Side-chain requirements of a minibinder for a DUF302 domain-containing protein

A binder for this site on the DUF302 domain-containing protein has to suit a chemically mixed surface. Aliphatic and aromatic side chains from a helix, a loop and several strands lie among lysines and hydroxyl groups. Covering nonpolar surface is generally favorable, whereas taking water away from a polar group carries a cost unless a new partner replaces it. None of the binders described here was made or assayed; their structures and binding outcomes were all computed.

The target sequence was: MYVHKKETNLSFEKAVDKVKEELKKEGFGVLSEIRVDKLFKEKLGLDMEEYVILGVCNPKFSSQLIGIDYDSGAFLPCNILVYIKGGKTYVSAMLPTKAMEVAENEKLLKVAEQVEEIVKRVVDRV

The starting design, a 72-residue minibinder, was: SLKEEAERLGRRILRAAREADPDDRPMYFTMAVQLLVQMLEAEESGEIDSEDAEELLEFMKEIFKEFMRLMS

Co-folded model of the target and the binder:
């Protein structure tokens, strides 16, 4: 299982706003925002329900990871998804510890565990 | 070519999604979306020509039709 996922009672727009609000409380910023539904319509002519990928980062943790291993940047930033499926709103986050298992580095995993606990908290509060 | 490399990666991502636990498929979908974004950036910078870009977009459209079916 590579994700932590929750169904929320919030609408898509309110769920995105809530994720950003909770991230800010934890010192995380949103570095990228990809509206996949708009991208698909504009570039591929495909229709889909609302779907966004948020690339999120806290400079404190990212600097620690890069300080341990220059190549840890390949796993940054963390992604949080908000999407509609079957008329329901979901919030889903990739687990940093699962993403970084391939590095086989216990120092990276310890930092990833701290990030993961924060990200799970953010998802659970939506 | 960059186009052929992107097509091979797109096929590999889709294959991995088919074989994965359904709950993990959004991760592979995200990888495919990031590939699409990189291709669009490569077109904007001139790293791929407009004919290759058009063919690659059509290829990616078919990939995403299949992803949406898998995740439905």
């Amino acid at each position: 299982m590579y994700v932590h996922k929750k169904e929320t009672n919030l609408s898509f727009e309110k769920a995105v706003d809530k994720v950003k609000e909770e991230l800010k409380k934890e010192g995380f910023g949103v570095l990228s925002e990809i509206r996949v539904d708009k991208l698909f319509k504009e570039k591929l002519g495909l229709d889909m329900e609302e779907y966004v990928i948020l690339g999120v980062c806290n400079p404190k943790f990212s600097s620690q990871l890069i300080g341990i291993d220059y190549d840890s940047g390949a796993f940054l930033p963390c992604n949080i998804l908000v999407y509609i499926k079957g008329g329901k709103t979901y919030v889903s986050a990739m687990l940093p510890t699962k993403a970084m298992e391939v590095a086989e580095n216990e120092k990276l995993l310890k930092v990833a565990e701290q990030v993961e606990e924060i990200v799970k908290r953010v998802v659970d509060r939506v | 070519s960059l186009k052929e490399e992107a097509e091979r990666l797109g096929r590999r991502i889709l294959r991995a999604a088919r074989e994965a636990d359904p709950d993990d498929r959004p991760m592979y979908f995200t990888m495919a979306v990031q590939l699409l974004v990189q291709m669009l950036e490569a077109e904007e910078s001139g790293e791929i020509d407009s004919e290759d870009a058009e063919e690659l977009l059509e290829f990616m459209k078919e990939i995403f039709k299949e992803f949406m079916r898998l995740m439905s």

In the starting model, the binder's second helix lay across the target's strands and the helix bearing V36, L39 and F40, while its third helix met the target mainly around F40, L44 and L46. A script chose the swaps, and each variant was built from and compared with the best design so far, here called the current lead.

The first variant combined M27F and M68L. Binder M27, in the second helix, had rested on target Y2 and M94, and binder M68, in the third, on target F40 and L46. Tighter binding was computed for the pair, which became the current lead. F27 kept the same partners, while L68 lay against target F40 and M48. Both replacements are less flexible than methionine and may have cost less to order at the interface, but the gain could not be assigned to either alone.

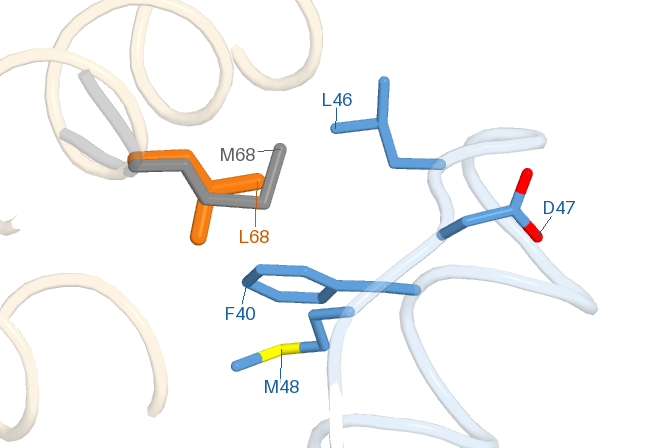
Binder M68L near target F40, L46, D47 and M48, with the old side chain in gray, the new one in orange and target residues in blue. In every panel, a dashed line is a polar contact in that particular model; the discussion ignores those that don't recur across predictions.

The swap T30I altered a second-helix threonine that touched target I53. Its predicted consequence for complex formation was a loss, and T30 was retained. The isoleucine reached target L81 as well as I53, so the contacts alone did not explain the result. The space over these strands may have been better suited to a smaller, partly polar side chain.

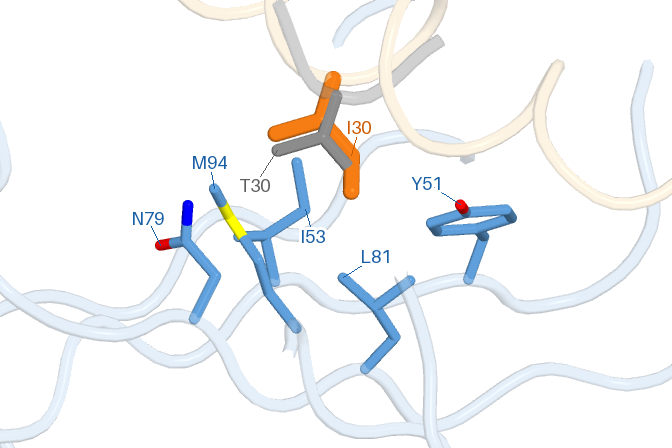
Binder T30I beside target Y51, I53, N79, L81 and M94.

P26E replaced a proline in the second helix that only grazed target Y51, L81 and M94. According to the structural model, the swap increased binding, and it joined M27F and M68L in the current lead. The glutamate lay against target V3, K5, L81 and Y83, formed a salt bridge with K5, and made hydrogen bonds to Y83 and S92. It probably suited the mixed character of these strands, with its methylene groups covering nonpolar surface and its carboxylate meeting a positive charge and hydroxyl donors.

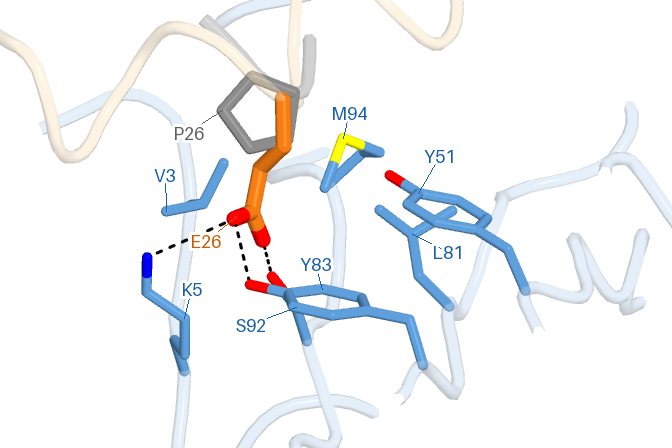
Binder P26E among target V3, K5, L81, Y83 and S92.

The neighboring binder residue, changed by R25H, had no lasting contact with the target. Predicted affinity was maintained at about the same level, and the swap was not kept. The histidine likewise found no partner, which probably explained the indifference, although binder F29 picked up a contact with target M48.

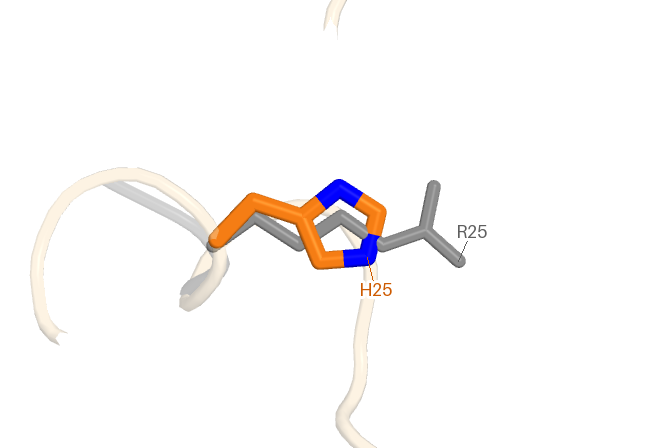
Binder R25H, with no target residue near enough to be drawn.

I48M changed a binder loop residue that did not engage the target. For this variant, the modelled strength of binding persisted, and the current lead stood. The methionine also stayed off the interface, where an exchange of nonpolar side chains presumably mattered little.

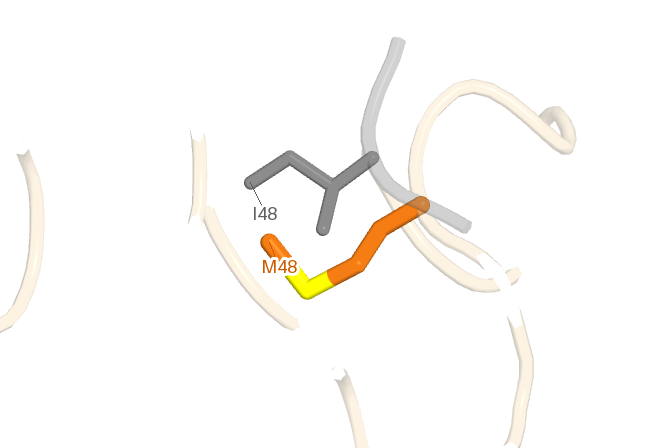
Binder I48M, with no target residue within drawing distance.

In the binder's first helix, K3R replaced a lysine that had no stable partner on the target. Computed binding was essentially unaltered, and the swap was set aside. The arginine preserved the positive charge and formed no persistent contact either.

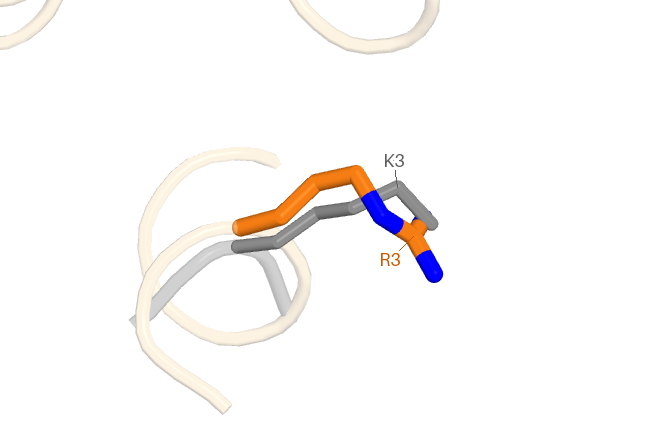
Binder K3R, shown without any nearby target residue.

Another variant paired L40I with I48M. Binder L40, in the second helix, had leaned on target K43, while binder I48 lay outside the interface. The pair made no appreciable difference to predicted complex formation and was not carried forward. I40 still met target K43, and the loop methionine remained unengaged. Elsewhere, binder L57 settled against target L44 and binder L68 lost touch with target M48, shifts that were apparently minor or offsetting.

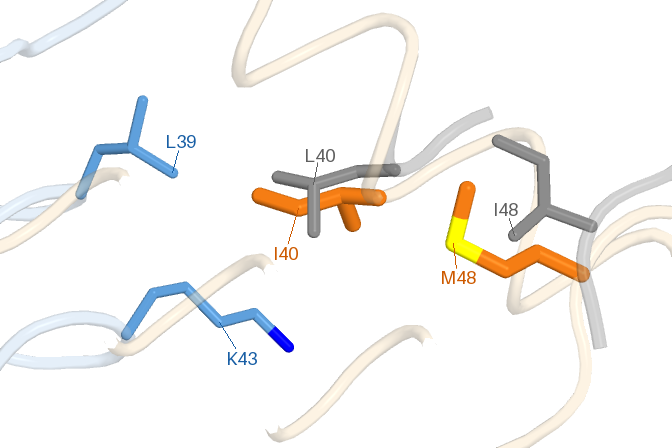
Binder L40I and I48M, with target L39 and K43.

L40I was then introduced alone, again replacing the leucine beside target K43. In the structural model it left binding largely unaffected, so the current lead was unchanged. The isoleucine kept that contact, and binder L57 again closed on target L44. Either isomer seemed able to rest against the aliphatic part of the lysine.

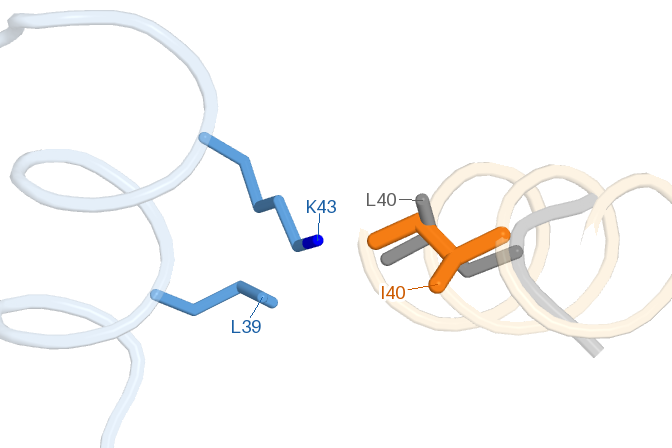
Binder L40I next to target L39 and K43.

The loop swap I48M was also combined with K65Q, at a third-helix lysine that lay against target L46. Expected affinity held steady, and neither swap was adopted. Q65 still touched target L46, and the loop methionine had no steady partner. Binder L57 gained contact with target L44, while binder E26 lost its nonpolar contact with target K5. Position 65 probably met the leucine through its methylene groups, with little need for a charge.

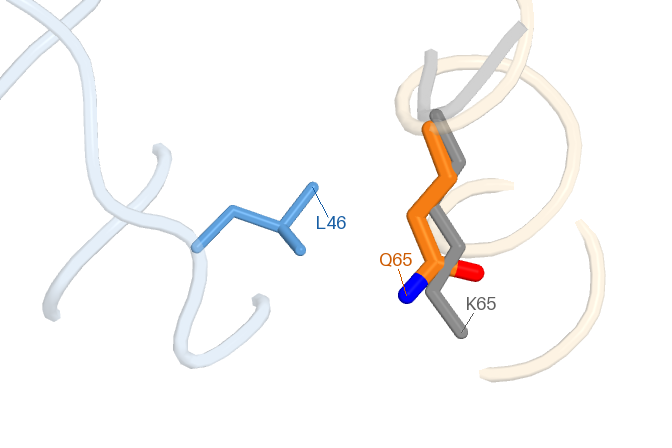
Binder K65Q alongside target L46.

L57I altered a third-helix leucine that, in the current lead, only brushed target L44. The predicted strength of binding stayed much the same, and L57 remained. The isoleucine made only glancing contact with target K43 and L44, consistent with a peripheral position where branching mattered little.

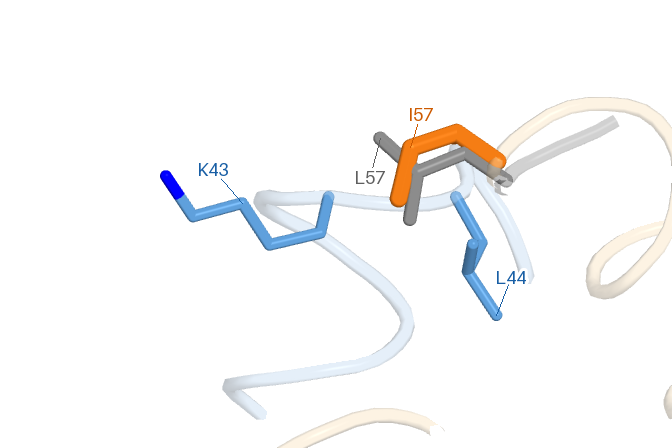
Binder L57I near target K43 and L44.

K3R and L40I were next made together, changing the unengaged lysine of the first helix and the leucine that leaned on target K43. Computed binding was about level with that of the current lead, which stayed in place. Binder R3 found no lasting partner and I40 kept the contact with target K43, as each had done alone.

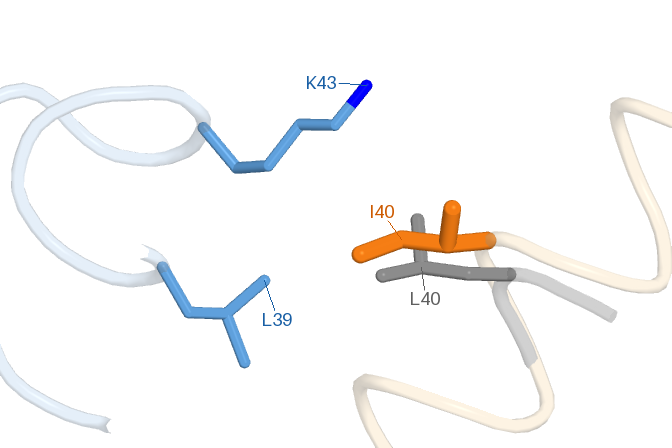
Binder L40I with target L39 and K43.

F64W enlarged a third-helix aromatic residue that sat against target F40 and L44. The modelled consequence for complex formation was a large loss, and the swap was rejected. The tryptophan touched target F40 and L46 in place of F40 and L44, and binder K61 lost its hydrogen bond to the backbone of target L44. The indole may have been too bulky for the space, disturbing the fit of the adjacent turn of helix.

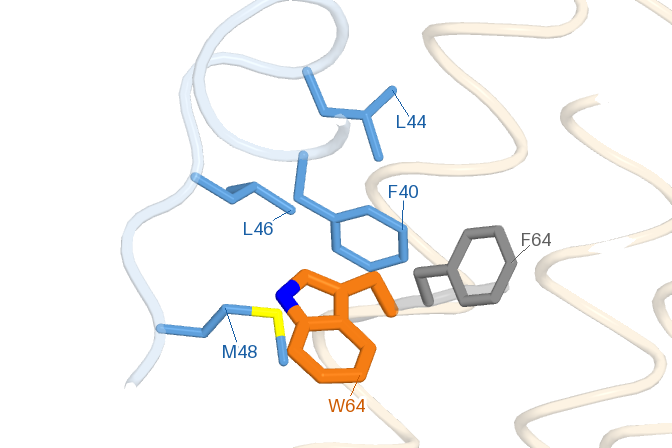
Binder F64W with target F40, L44, L46 and M48.

F29D placed an acid in the second helix, where the phenylalanine had nestled among target V36, F40 and Y51. According to the structural model, binding decreased sharply, and F29 was kept. The aspartate scarcely reached target Y51, and new contacts from binder L68 to target L46 and from binder M71 to target Y51 did not compensate. Removing the ring probably left a hydrophobic patch unfilled while putting a charge in unsuitable surroundings.

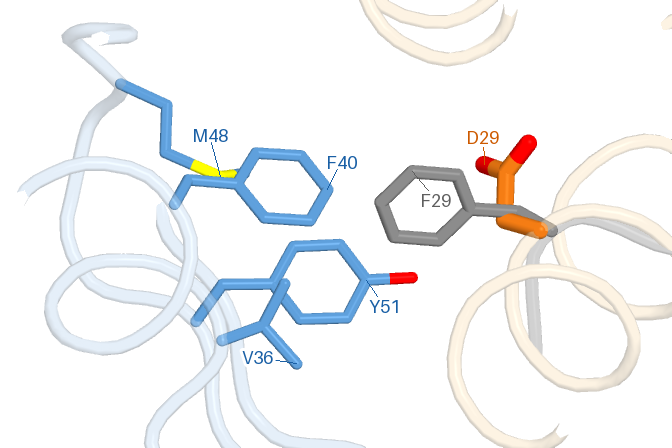
Binder F29D facing target V36, F40, M48 and Y51.

E26V and F29R together changed the glutamate bonded to target K5, Y83 and S92 and the phenylalanine lying on target V36, F40 and Y51. Predicted affinity worsened greatly, and both swaps were discarded. The model could not place this binder reliably, so no contacts could be assigned to V26 or R29. Losing both the carboxylate and the ring was a plausible cause, though their shares could not be separated.

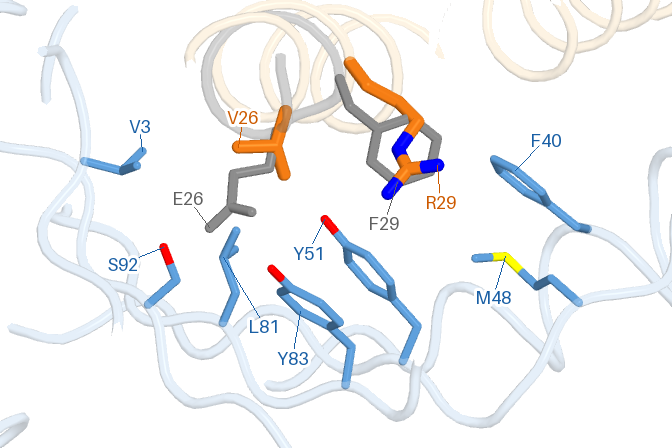
Binder E26V and F29R, with target V3, F40, Y51, L81, Y83 and S92.

E26L was paired with Q38R, replacing the same glutamate over the target's strands and a second-helix glutamine with no lasting target contact. For this variant, the computed strength of binding shrank, and the current lead stood. Binder L26 lay against target Y51, L81 and Y83 but could form neither the salt bridge nor the hydrogen bonds, and binder L68 lost touch with target M48. Because R38 stayed off the interface, the missing polar bonds were the likelier cause, although neither swap was tested alone.

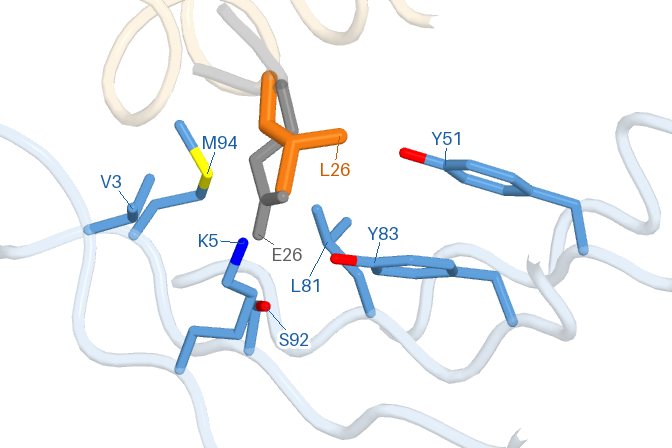
Binder E26L among target K5, Y51, L81, Y83 and S92.

In the variant carrying V33A and K65R, the original second-helix valine had sat among target V36, F40 and I53, and the third-helix lysine against target L46. Far weaker binding was computed, and neither swap was retained. A33 only skimmed target V36 and I53 and no longer reached F40, whereas R65 kept the contact with target L46; binder F29 also gained a contact with target M48. A gap left by the smaller alanine was the more likely explanation, but a contribution from the arginine could not be excluded.

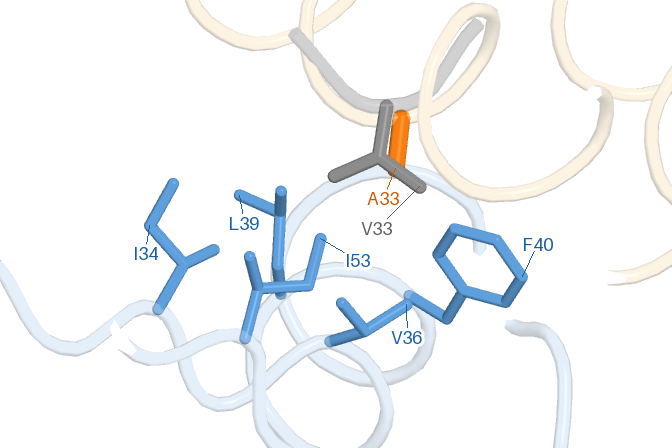
Binder V33A near target I34, V36, L39, F40 and I53.

E26R and F27L altered adjacent binder residues, the glutamate paired with target K5 and the phenylalanine resting on target Y2 and M94. The predicted effect on complex formation was a large loss, and the pair was set aside. R26 touched and hydrogen-bonded to target Y83, but the bonds to K5 and S92 were gone, and its positive charge lay close to target K85. L27 kept both of the phenylalanine's partners. Reversing the charge near these lysines was probably unfavorable, though the smaller side chain at position 27 may also have mattered.

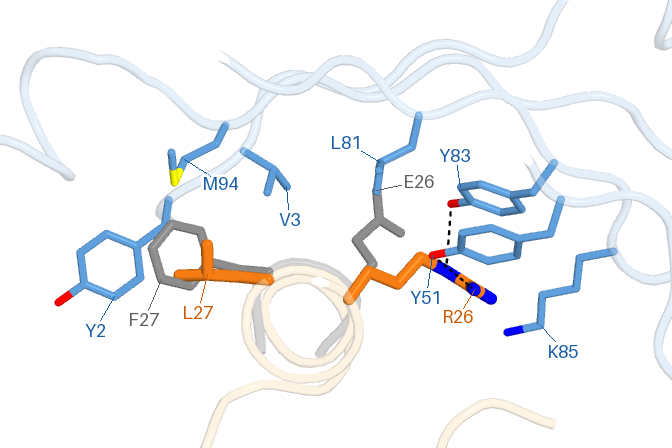
Binder E26R and F27L, with target Y2, Y83, K85 and M94.

E26P and F27Q restored the starting proline in place of the glutamate bonded to target K5, Y83 and S92, and put an amide where the ring had met target Y2 and M94. In the structural model, binding fell steeply, and the current lead was retained. The proline made only glancing contact with target Y51, L81 and Y83, while Q27 still lay on target Y2 and M94 and binder F29 picked up target M48. The loss agreed with the earlier gain from P26E alone, and a polar side chain on a largely nonpolar patch may have added to it.

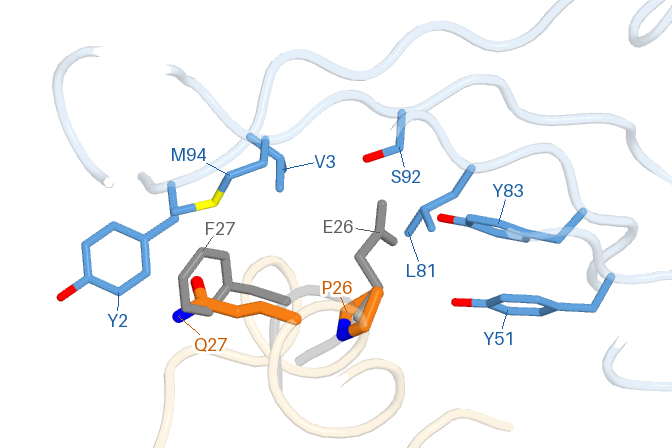
Binder E26P and F27Q, with target Y2, Y51, L81, Y83 and M94.

The best design overall carried P26E, M27F and M68L. It was predicted to bind far better than the starting design, and its interface was modelled with confidence.

Its sequence was: SLKEEAERLGRRILRAAREADPDDREFYFTMAVQLLVQMLEAEESGEIDSEDAEELLEFMKEIFKEFLRLMS

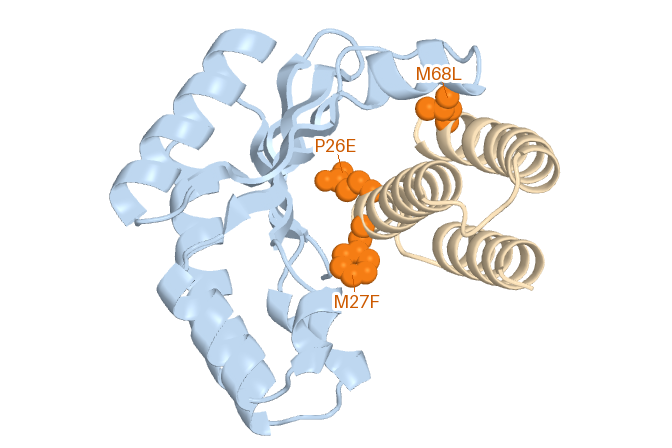
The whole final complex, with the target in pale blue, the binder in pale orange and the side chains that differ from the start as orange spheres.

For this target, the predictions favored a closely fitted hydrophobic center with an acidic side chain beside it. Binder position 26 was best served by glutamate, which reached target K5, Y83 and S92; every variant with a nonpolar or basic residue there fared worse, although each also carried a second swap. The center consisted of binder F29, V33 and F64, gathered around target F40, and appeared to need phenylalanine rings at 29 and 64 and a branched aliphatic side chain at 33. Binder F27, against target Y2 and M94, and binder L68, against target M48, were favored as a pair over methionines.

The predictions argued against a charge at binder position 29, isoleucine in place of threonine at 30 and tryptophan at 64, and less directly against alanine at 33. They were indifferent to the swaps tried at positions 3, 25 and 48, away from the interface, and to isoleucine at 40 or 57 and glutamine at 65 on its rim. Overall, they favored nonpolar side chains sized to the available space, together with a carboxylate where the target offered a lysine and hydroxyl groups.